The target is bacterial bile acid 7-alpha-dehydratase.

Target sequence: MSIEELYDRTYIKELFDRVSVLGDKKDFHAQVQLFTENAVSESYAGGKQILKLEGRTEMEKGFKIFLSKIETVYHFNGQQIVDLDGDAAHGTCYCLITLIGNDGGQKTRTTIGAIYKDDYVRENSQWLIAKRRGIFDWQEKHNV

Starting minibinder: VKISELSDDELDEEFASEDELPFEERPQREVVRGELVESGEVDTVEELDAAVDERVANLTESDVNDMAAYFV

Predicted complex (target, then binder):
């Protein structure tokens, strides 16, 4: 492995984790800067596309509207395999996600088993996410 | 027109007029529509459009909170 490849793989690993940390902090403006300006975010459940957000503006608005009232979002990122090819890369990344929310005064915990399939590009010496597919394979919700 | 005969892009085009909606409304409708397509409980675009309207009109706080899962 070349030093350049090691640098790129290390960068992409931290990029993936930074997206999660910023989202969990609800710093959605900073979070969307880790995507390309015209990036696409797609969400899948049951093998079907449920939601598509196009571009930083749409992603930031959607994240703010739907996640700001969720008390806690906690991404626990796991296995990651990255296929790197020059200025492009593709990652398959496991994530276990916890949401602590409130439904009419009732505290709830939702756990989501997810896989993110991300396309990465290098722009201006920075790795960014150009396309994200969130594959939400299972979830469970409990009153707490 | 049967939903099973359309690609994801063709289905999106059937609802392109929704791009004019306030942003807060469009993602809710998109989530509801995606879930209805996934469940298979309606067969045609006309039935889907009517079902989306009805479900959106009856969304509870809990239903909207559950949609957060698609934004993570």
């Amino acid at each position: 492995m070349s030093i350049e490849e090691l640098y790129d793989r290390t960068y992409i690993k931290e990029l993936f984790d930074r997206v999660s940390v910023l989202g969990d902090k609800k710093d959605f403006h900073a979070q969307v800067q880790l995507f390309t300006e015209n990036a696409v975010s797609e969400s899948y459940a049951g093998g079907k596309q449920i939601l598509k957000l196009e571009g930083r503006t749409e992603m930031e608005k959607g994240f703010k509207i739907f996640l700001s009232k969720i008390e806690t979002v906690y991404h626990f990122n796991g296995q990651q395999i990255v296929d790197l090819d020059g200025d492009a890369a593709h990652g398959t990344c496991y994530c276990l996600i916890t949401l602590i929310g409130n439904d009419g005064g009732q505290k709830t915990r939702t756990t989501i088993g997810a896989i993110y399939k991300d396309d990465y590009v290098r722009e201006n010496s920075q790795w960014l996410i150009a396309k994200r597919r969130g594959i939400f394979d299972w979830q469970e919700k409990h009153n707490v | 027109v049967k939903i099973s005969e359309l690609s994801d892009d063709e289905l999106d085009e059937e609802f392109a007029s929704e791009d004019e909606l306030p942003f807060e409304e469009r993602p809710q409708r998109e989530v509801v529509r995606g879930e209805l397509v996934e469940s298979g409980e309606v067969d045609t675009v006309e039935e889907l459009d009517a079902a989306v309207d009805e479900r959106v009109a009856n969304l509870t706080e809990s239903d909207v909170n559950d949609m957060a899962a698609y934004f993570v």

Nothing here was tested in an assay; all structures and effects on binding are a model's predictions.

Problem. In the binder's first helix, neither D8 nor D12 keeps steady contact with the target. What does D8Y+D12Q do?

Solution. The pair is expected to help, and becomes the baseline. Y8 lies against target Q49 and K52 and hydrogen-bonds to the K52 backbone, while binder D9 gains a salt bridge with K52. Q12 stays off the interface, so tyrosine's ring and hydrogen bond are the likelier cause, though the swaps are not separated.

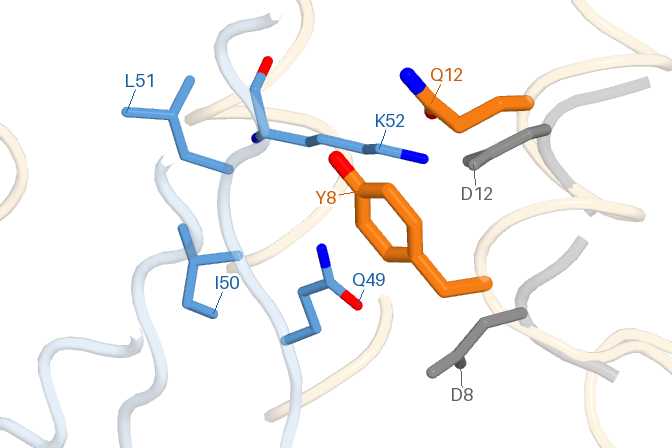
D8Y+D12Q near target Q49, I50, L51 and K52, with old side chains gray, new ones orange and target residues blue. In every panel, a dashed line is a polar contact in that particular model; only those that persist from model to model count as bonds in the text.

Problem. In the binder's fourth helix, A68 touches target I70, and F71 nestles among target L51, L53, G62, F63, F66 and L67. How does A68L+F71I fare?

Solution. It is expected to be a much weaker binder. No reliable bound arrangement emerges, so there are no new contacts to read. Branched isoleucine may fit the ring's hydrophobic pocket poorly, or leucine may crowd alanine's place.

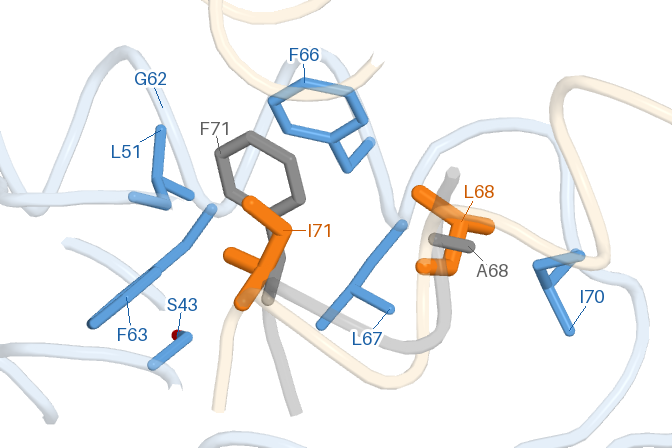
A68L+F71I with target L51, F63, F66, L67 and I70.

Problem. Binder Y8 holds target Q49 and K52, and binder F71 occupies its pocket. What follows from Y8D+F71L?

Solution. Computed binding goes down. D8 only grazes target Y44 and Q49, and the salt bridge from binder D9 disappears. L71 keeps most of the pocket but misses target L53. Either smaller side chain could be responsible.

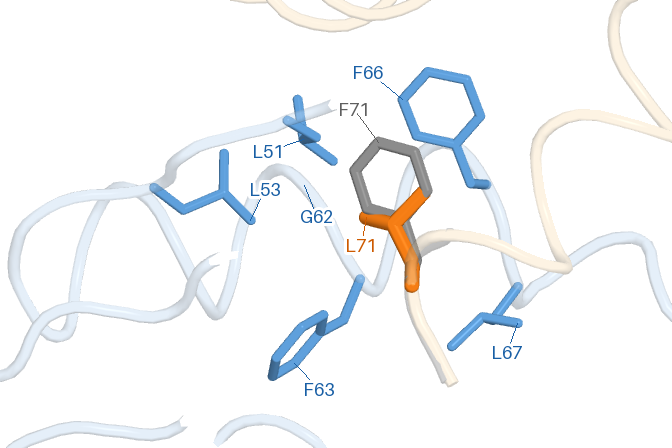
F71L among target L51, L53, F63, F66 and L67.

Problem. Binder Q28, in the second helix, brushes target F66. Binder A69, in the fourth, hardly reaches target L99, I112, F136 and Q139. What of Q28I+A69M?

Solution. The calculation favors this candidate, which becomes the baseline. I28 settles against target F66, and M69 against target I112, F136 and Q139. Both turn glancing contact into closer packing, plausibly burying more nonpolar surface.

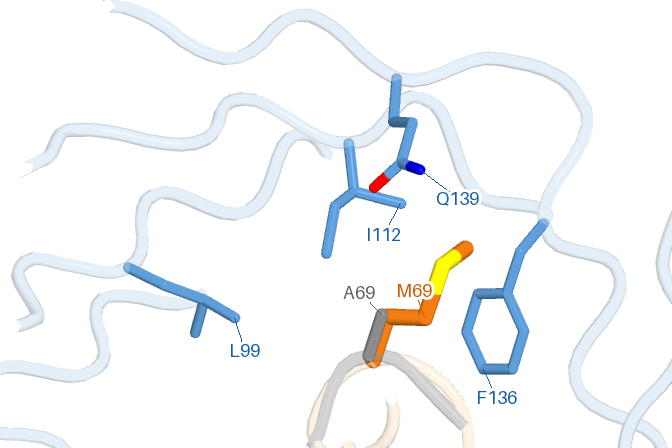
A69M beside target L99, I112, F136 and Q139.

Problem. Binder E30 rests on target L51. The binder's terminal V72 touches target I97 and F136, and its backbone hydrogen-bonds to target Y116. What does E30L+V72Y do?

Solution. It is predicted to impair binding severely. L30 still touches target L51, and Y72 keeps valine's partners while adding target L67, V73, H75, L99 and I112. However, binder E24 loses target I65, and binder A68 loses target I70. The large ring may push the binder out of position, though L30 could share the blame.

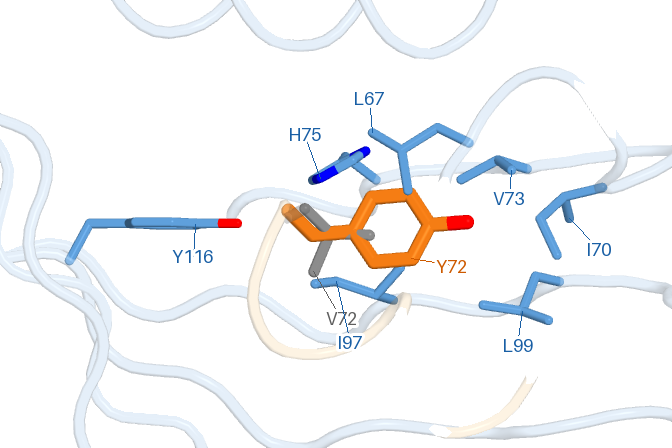
V72Y amid target L67, V73, H75, I97, L99 and Y116.

Problem. Binder Y8 now contacts target Q49, L51 and K52. Binder Y70 leans on target S43 and I50, with a backbone hydrogen bond to S43. How does Y8W+Y70S compare?

Solution. Computed binding falls sharply. W8 retains only target Q49, and S70 only the backbone bond. Tryptophan apparently fails to reproduce tyrosine's fit, while serine is too short to cover target I50. Their shares of the loss are unknown.

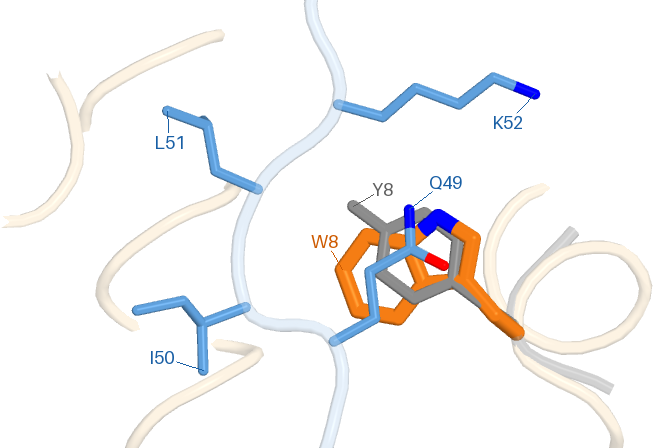
Y8W beside target Q49, I50, L51 and K52.

Problem. Binder N65, in the fourth helix, hydrogen-bonds to target D103 and the backbone of target N102. What happens with N65D?

Solution. Predicted binding is about the same, and the baseline stands. D65 gives up those bonds and forms a salt bridge with target K69. Aspartate lacks asparagine's donor group but suits a lysine, so one polar interaction seems to replace another.

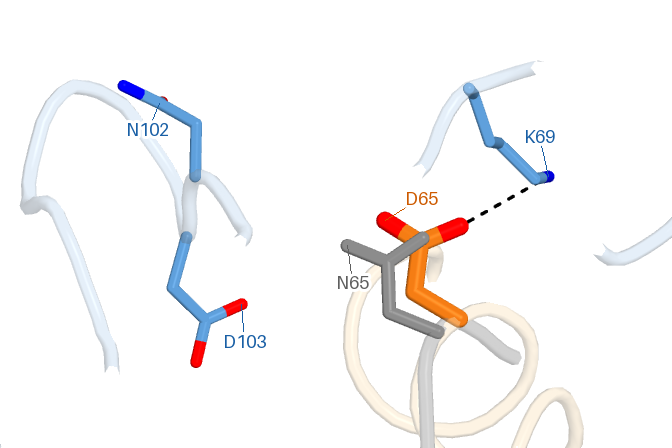
N65D near target K69, N102 and D103.

Problem. With binder Y8 along target Q49, L51 and K52, and binder F71 in its pocket, what does Y8S+F71L do?

Solution. The swaps are expected to hurt. S8 reaches only target Q49, binder D9 loses its salt bridge, and L71 falls short of target L53. Serine's hydroxyl probably cannot stand in for a whole tyrosine, but the leucine clouds that reading.

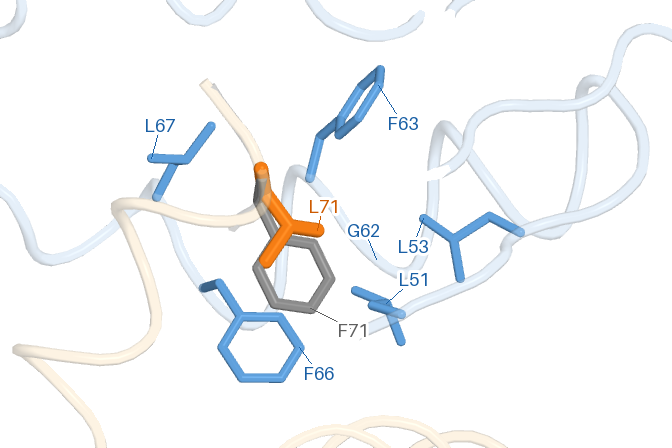
F71L with target L51, L53, G62, F63, F66 and L67.

Problem. The baseline has gained I28 and M69 since Y8D+F71L was first tried. How does that pair fare now, with binder Y8 still at target K52 and binder F71 still reaching target L53?

Solution. Again the calculation disfavors it. D8 contacts only target Q49, L71 misses target L53, and binder M69 slips off target F136. The added packing elsewhere does not appear to make the rings dispensable as a pair.

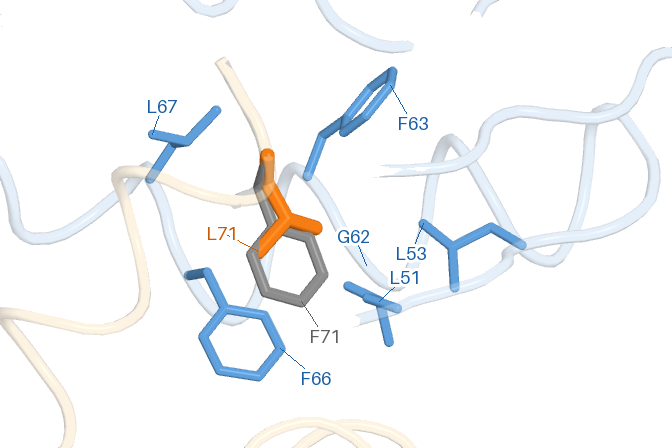
F71L surrounded by target L51, L53, F63, F66 and L67.

Problem. Binder I28 sits against target F66. What is the effect of reverting it alone, with I28Q?

Solution. Computed binding hardly moves, so I28 stays. Q28 also lies against target F66, suggesting that this contact does not need a hydrophobic residue. That points to A69M as the source of the earlier pair's gain.

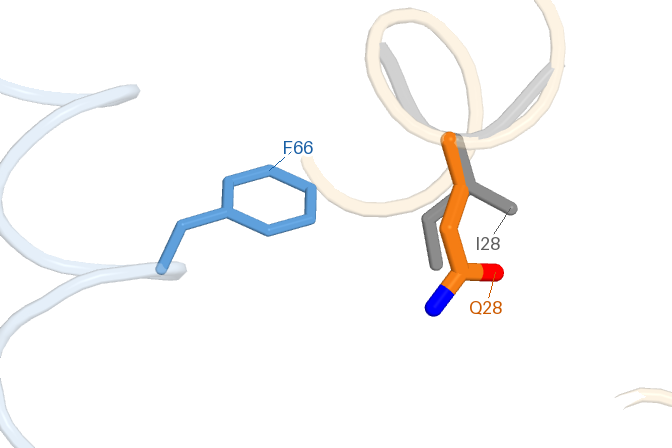
I28Q next to target F66.

Problem. Binder P27, in the second helix, touches target F66, and binder Y70 covers target S43 and I50. What does P27W+Y70R do?

Solution. This candidate is expected to be a far weaker binder. W27 spreads across target L51, K52, L53, E58 and F66, while binder E30 loses target L51. R70 keeps target I50 and the backbone bond, but no longer lies against target S43. Tryptophan may crowd its neighbors, or charged arginine may be a poor substitute for a ring.

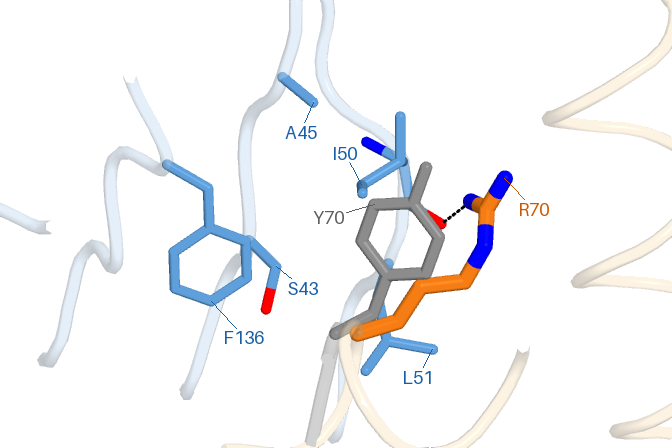
Y70R near target S43, A45, I50, L51 and F136.

Problem. In the binder's second helix, I28 contacts target F66 and E35 skims target I50. What comes of I28L+E35L?

Solution. The calculation shows no real preference, and the baseline is kept. L28 retains target F66 and L35 meets target I50 more fully, but binder M67 and Y70 lose contact with target F66 and S43, respectively. Gains and losses may cancel.

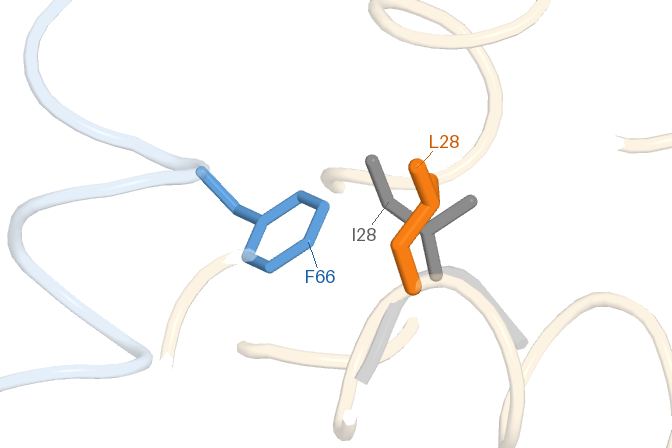
I28L against target F66.

Problem. Binder F71 is enclosed by target L51, L53, G62, F63, F66 and L67. How does F71Q fare on its own?

Solution. It is predicted to impair binding greatly. Q71 keeps only target L51, F63 and F66, and binder N65, M69 and Y70 lose contacts too. A polar amide probably pays to shed its water in this greasy pocket while filling it less well. This lone swap shows that position 71 matters.

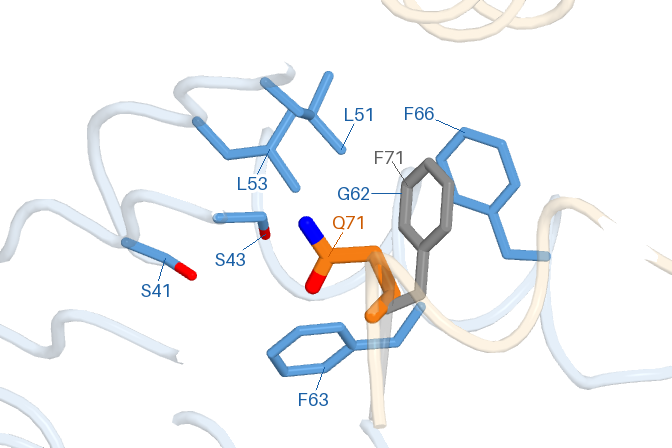
F71Q among target S43, L51, L53, F63 and F66.

Problem. Binder M69 touches target I112, F136 and Q139, and binder F71 spans the pocket from target L53 to L67. What about M69A+F71L?

Solution. Computed binding drops. A69 scarcely reaches methionine's partners, and L71 loses target L53 and L67. Both swaps probably leave hydrophobic space unfilled, though their effects cannot be told apart.

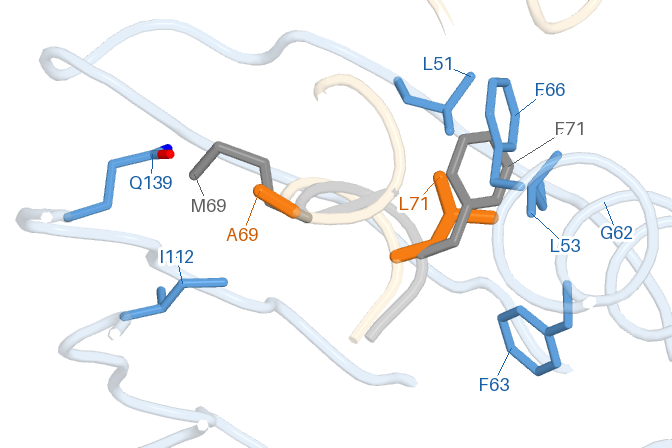
M69A+F71L with target L51, L53, F63, F66, I112 and Q139.

Problem. Binder P27 rests against target F66. What does P27M do?

Solution. It is predicted to improve binding, and becomes the baseline. M27 has the same partner, while binder Y8 gains contact with target I50 and moves its hydrogen bond from the K52 backbone to that of I50. These contacts do not clearly explain the gain. Flexible methionine may fit target F66 better, and removing proline may ease the helix.

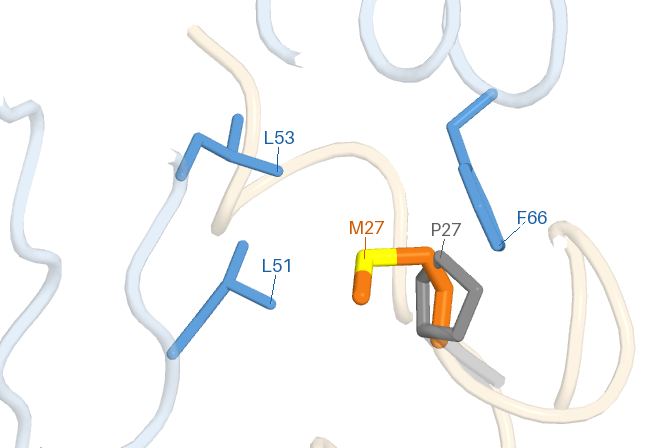
P27M near target L51, L53 and F66.

Problem. Binder M27 touches target F66, and binder V72 touches target I97 and F136. How does M27Y+V72Y compare?

Solution. The pair is disfavored by the calculation. Y27 adds target L53 and G62 and a hydrogen bond to the backbone of target E58, while Y72 again reaches toward target V73 and H75. Meanwhile, binder F23 loses target G62 and I65, and binder Y8 loses its hydrogen bond. Either ring may be disrupting existing packing.

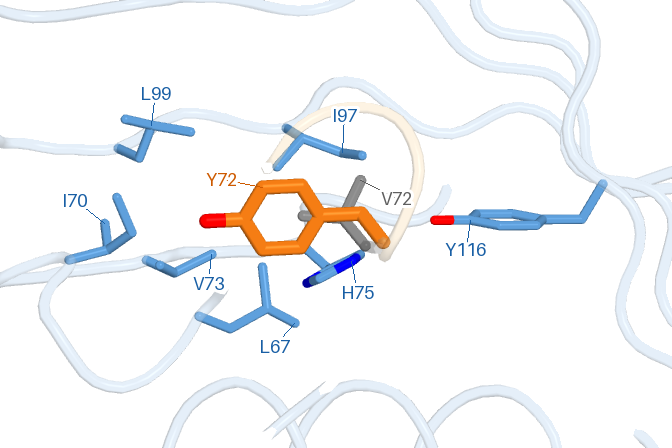
V72Y with target L67, V73, H75, I97, L99 and Y116.

Problem. Binder Q12 has no lasting target contact, and binder E61, in the fourth helix, only brushes target G104. What follows from Q12E+E61R?

Solution. Predicted binding is essentially unchanged, so neither swap is kept. Neither E12 nor R61 engages the target steadily. Both presumably face solvent, where changes of charge are easily tolerated.

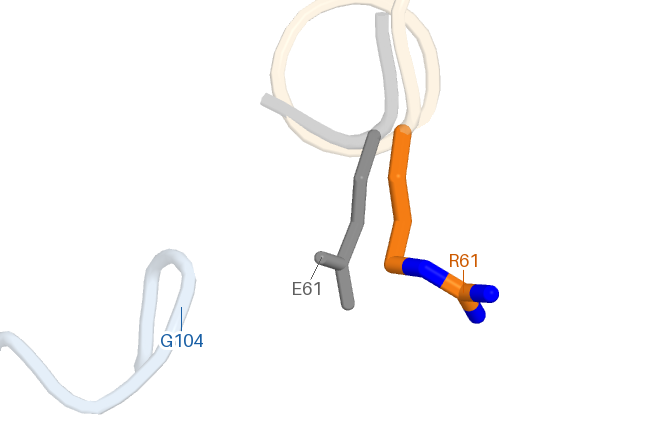
E61R near target G104.

Problem. Binder E24, in the second helix, lies on target I65, and binder N65 bonds to target N102 and D103. What does E24Y+N65Q do?

Solution. It is expected neither to help nor to hurt appreciably, and the baseline remains. Y24 adds target F66. Q65 keeps the N102 backbone bond but trades target D103 for contact with target I70. Both sites seem accommodating, although opposing effects could cancel.

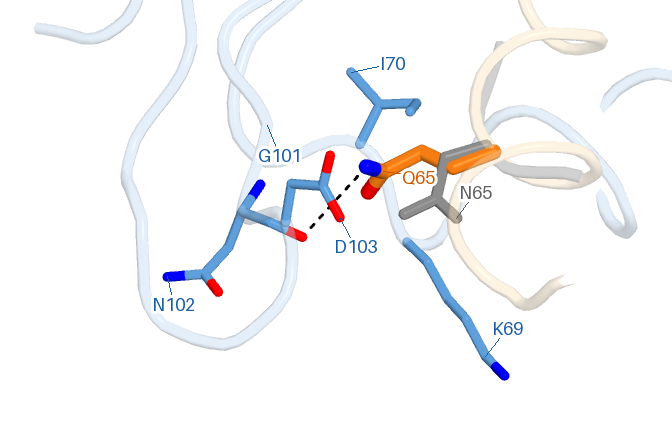
N65Q among target K69, I70, N102 and D103.

The best design carries D8Y+D12Q+P27M+Q28I+A69M. It has a confidently modelled interface and is expected to be a much stronger binder than the start.

Final sequence: VKISELSYDELQEEFASEDELPFEERMIREVVRGELVESGEVDTVEELDAAVDERVANLTESDVNDMAMYFV

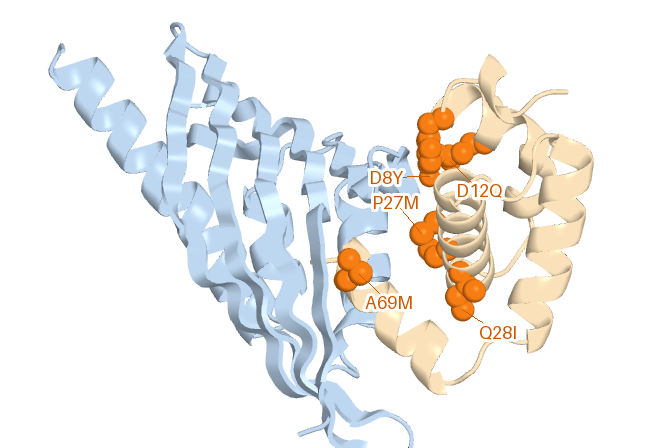
The whole final complex, with the target pale blue, the binder pale orange and side chains that differ from the start as orange spheres.

The predictions favor a hydrophobic anchor at the binder's C-terminal end: phenylalanine at 71 in the pocket around target L51, L53, F63, F66 and L67, and methionine at 69 against target I112 and F136. They also favor methionine at binder position 27, beside target F66. Tyrosine at binder position 8, along target Q49 to K52, and tyrosine at 70, on target S43 and I50, belong to the favored design too, though neither was changed alone.

Binder positions 12, 24, 28, 35, 61 and 65 appear tolerant of the swaps tried. The clearest thing to avoid is a polar residue such as glutamine at 71. Smaller aliphatic residues there, and large rings at 27 or in place of V72, occur only in disfavored pairs and so deserve caution. On this target, extra contacts from a bulky side chain do not guarantee better predicted binding, particularly when neighboring residues lose theirs.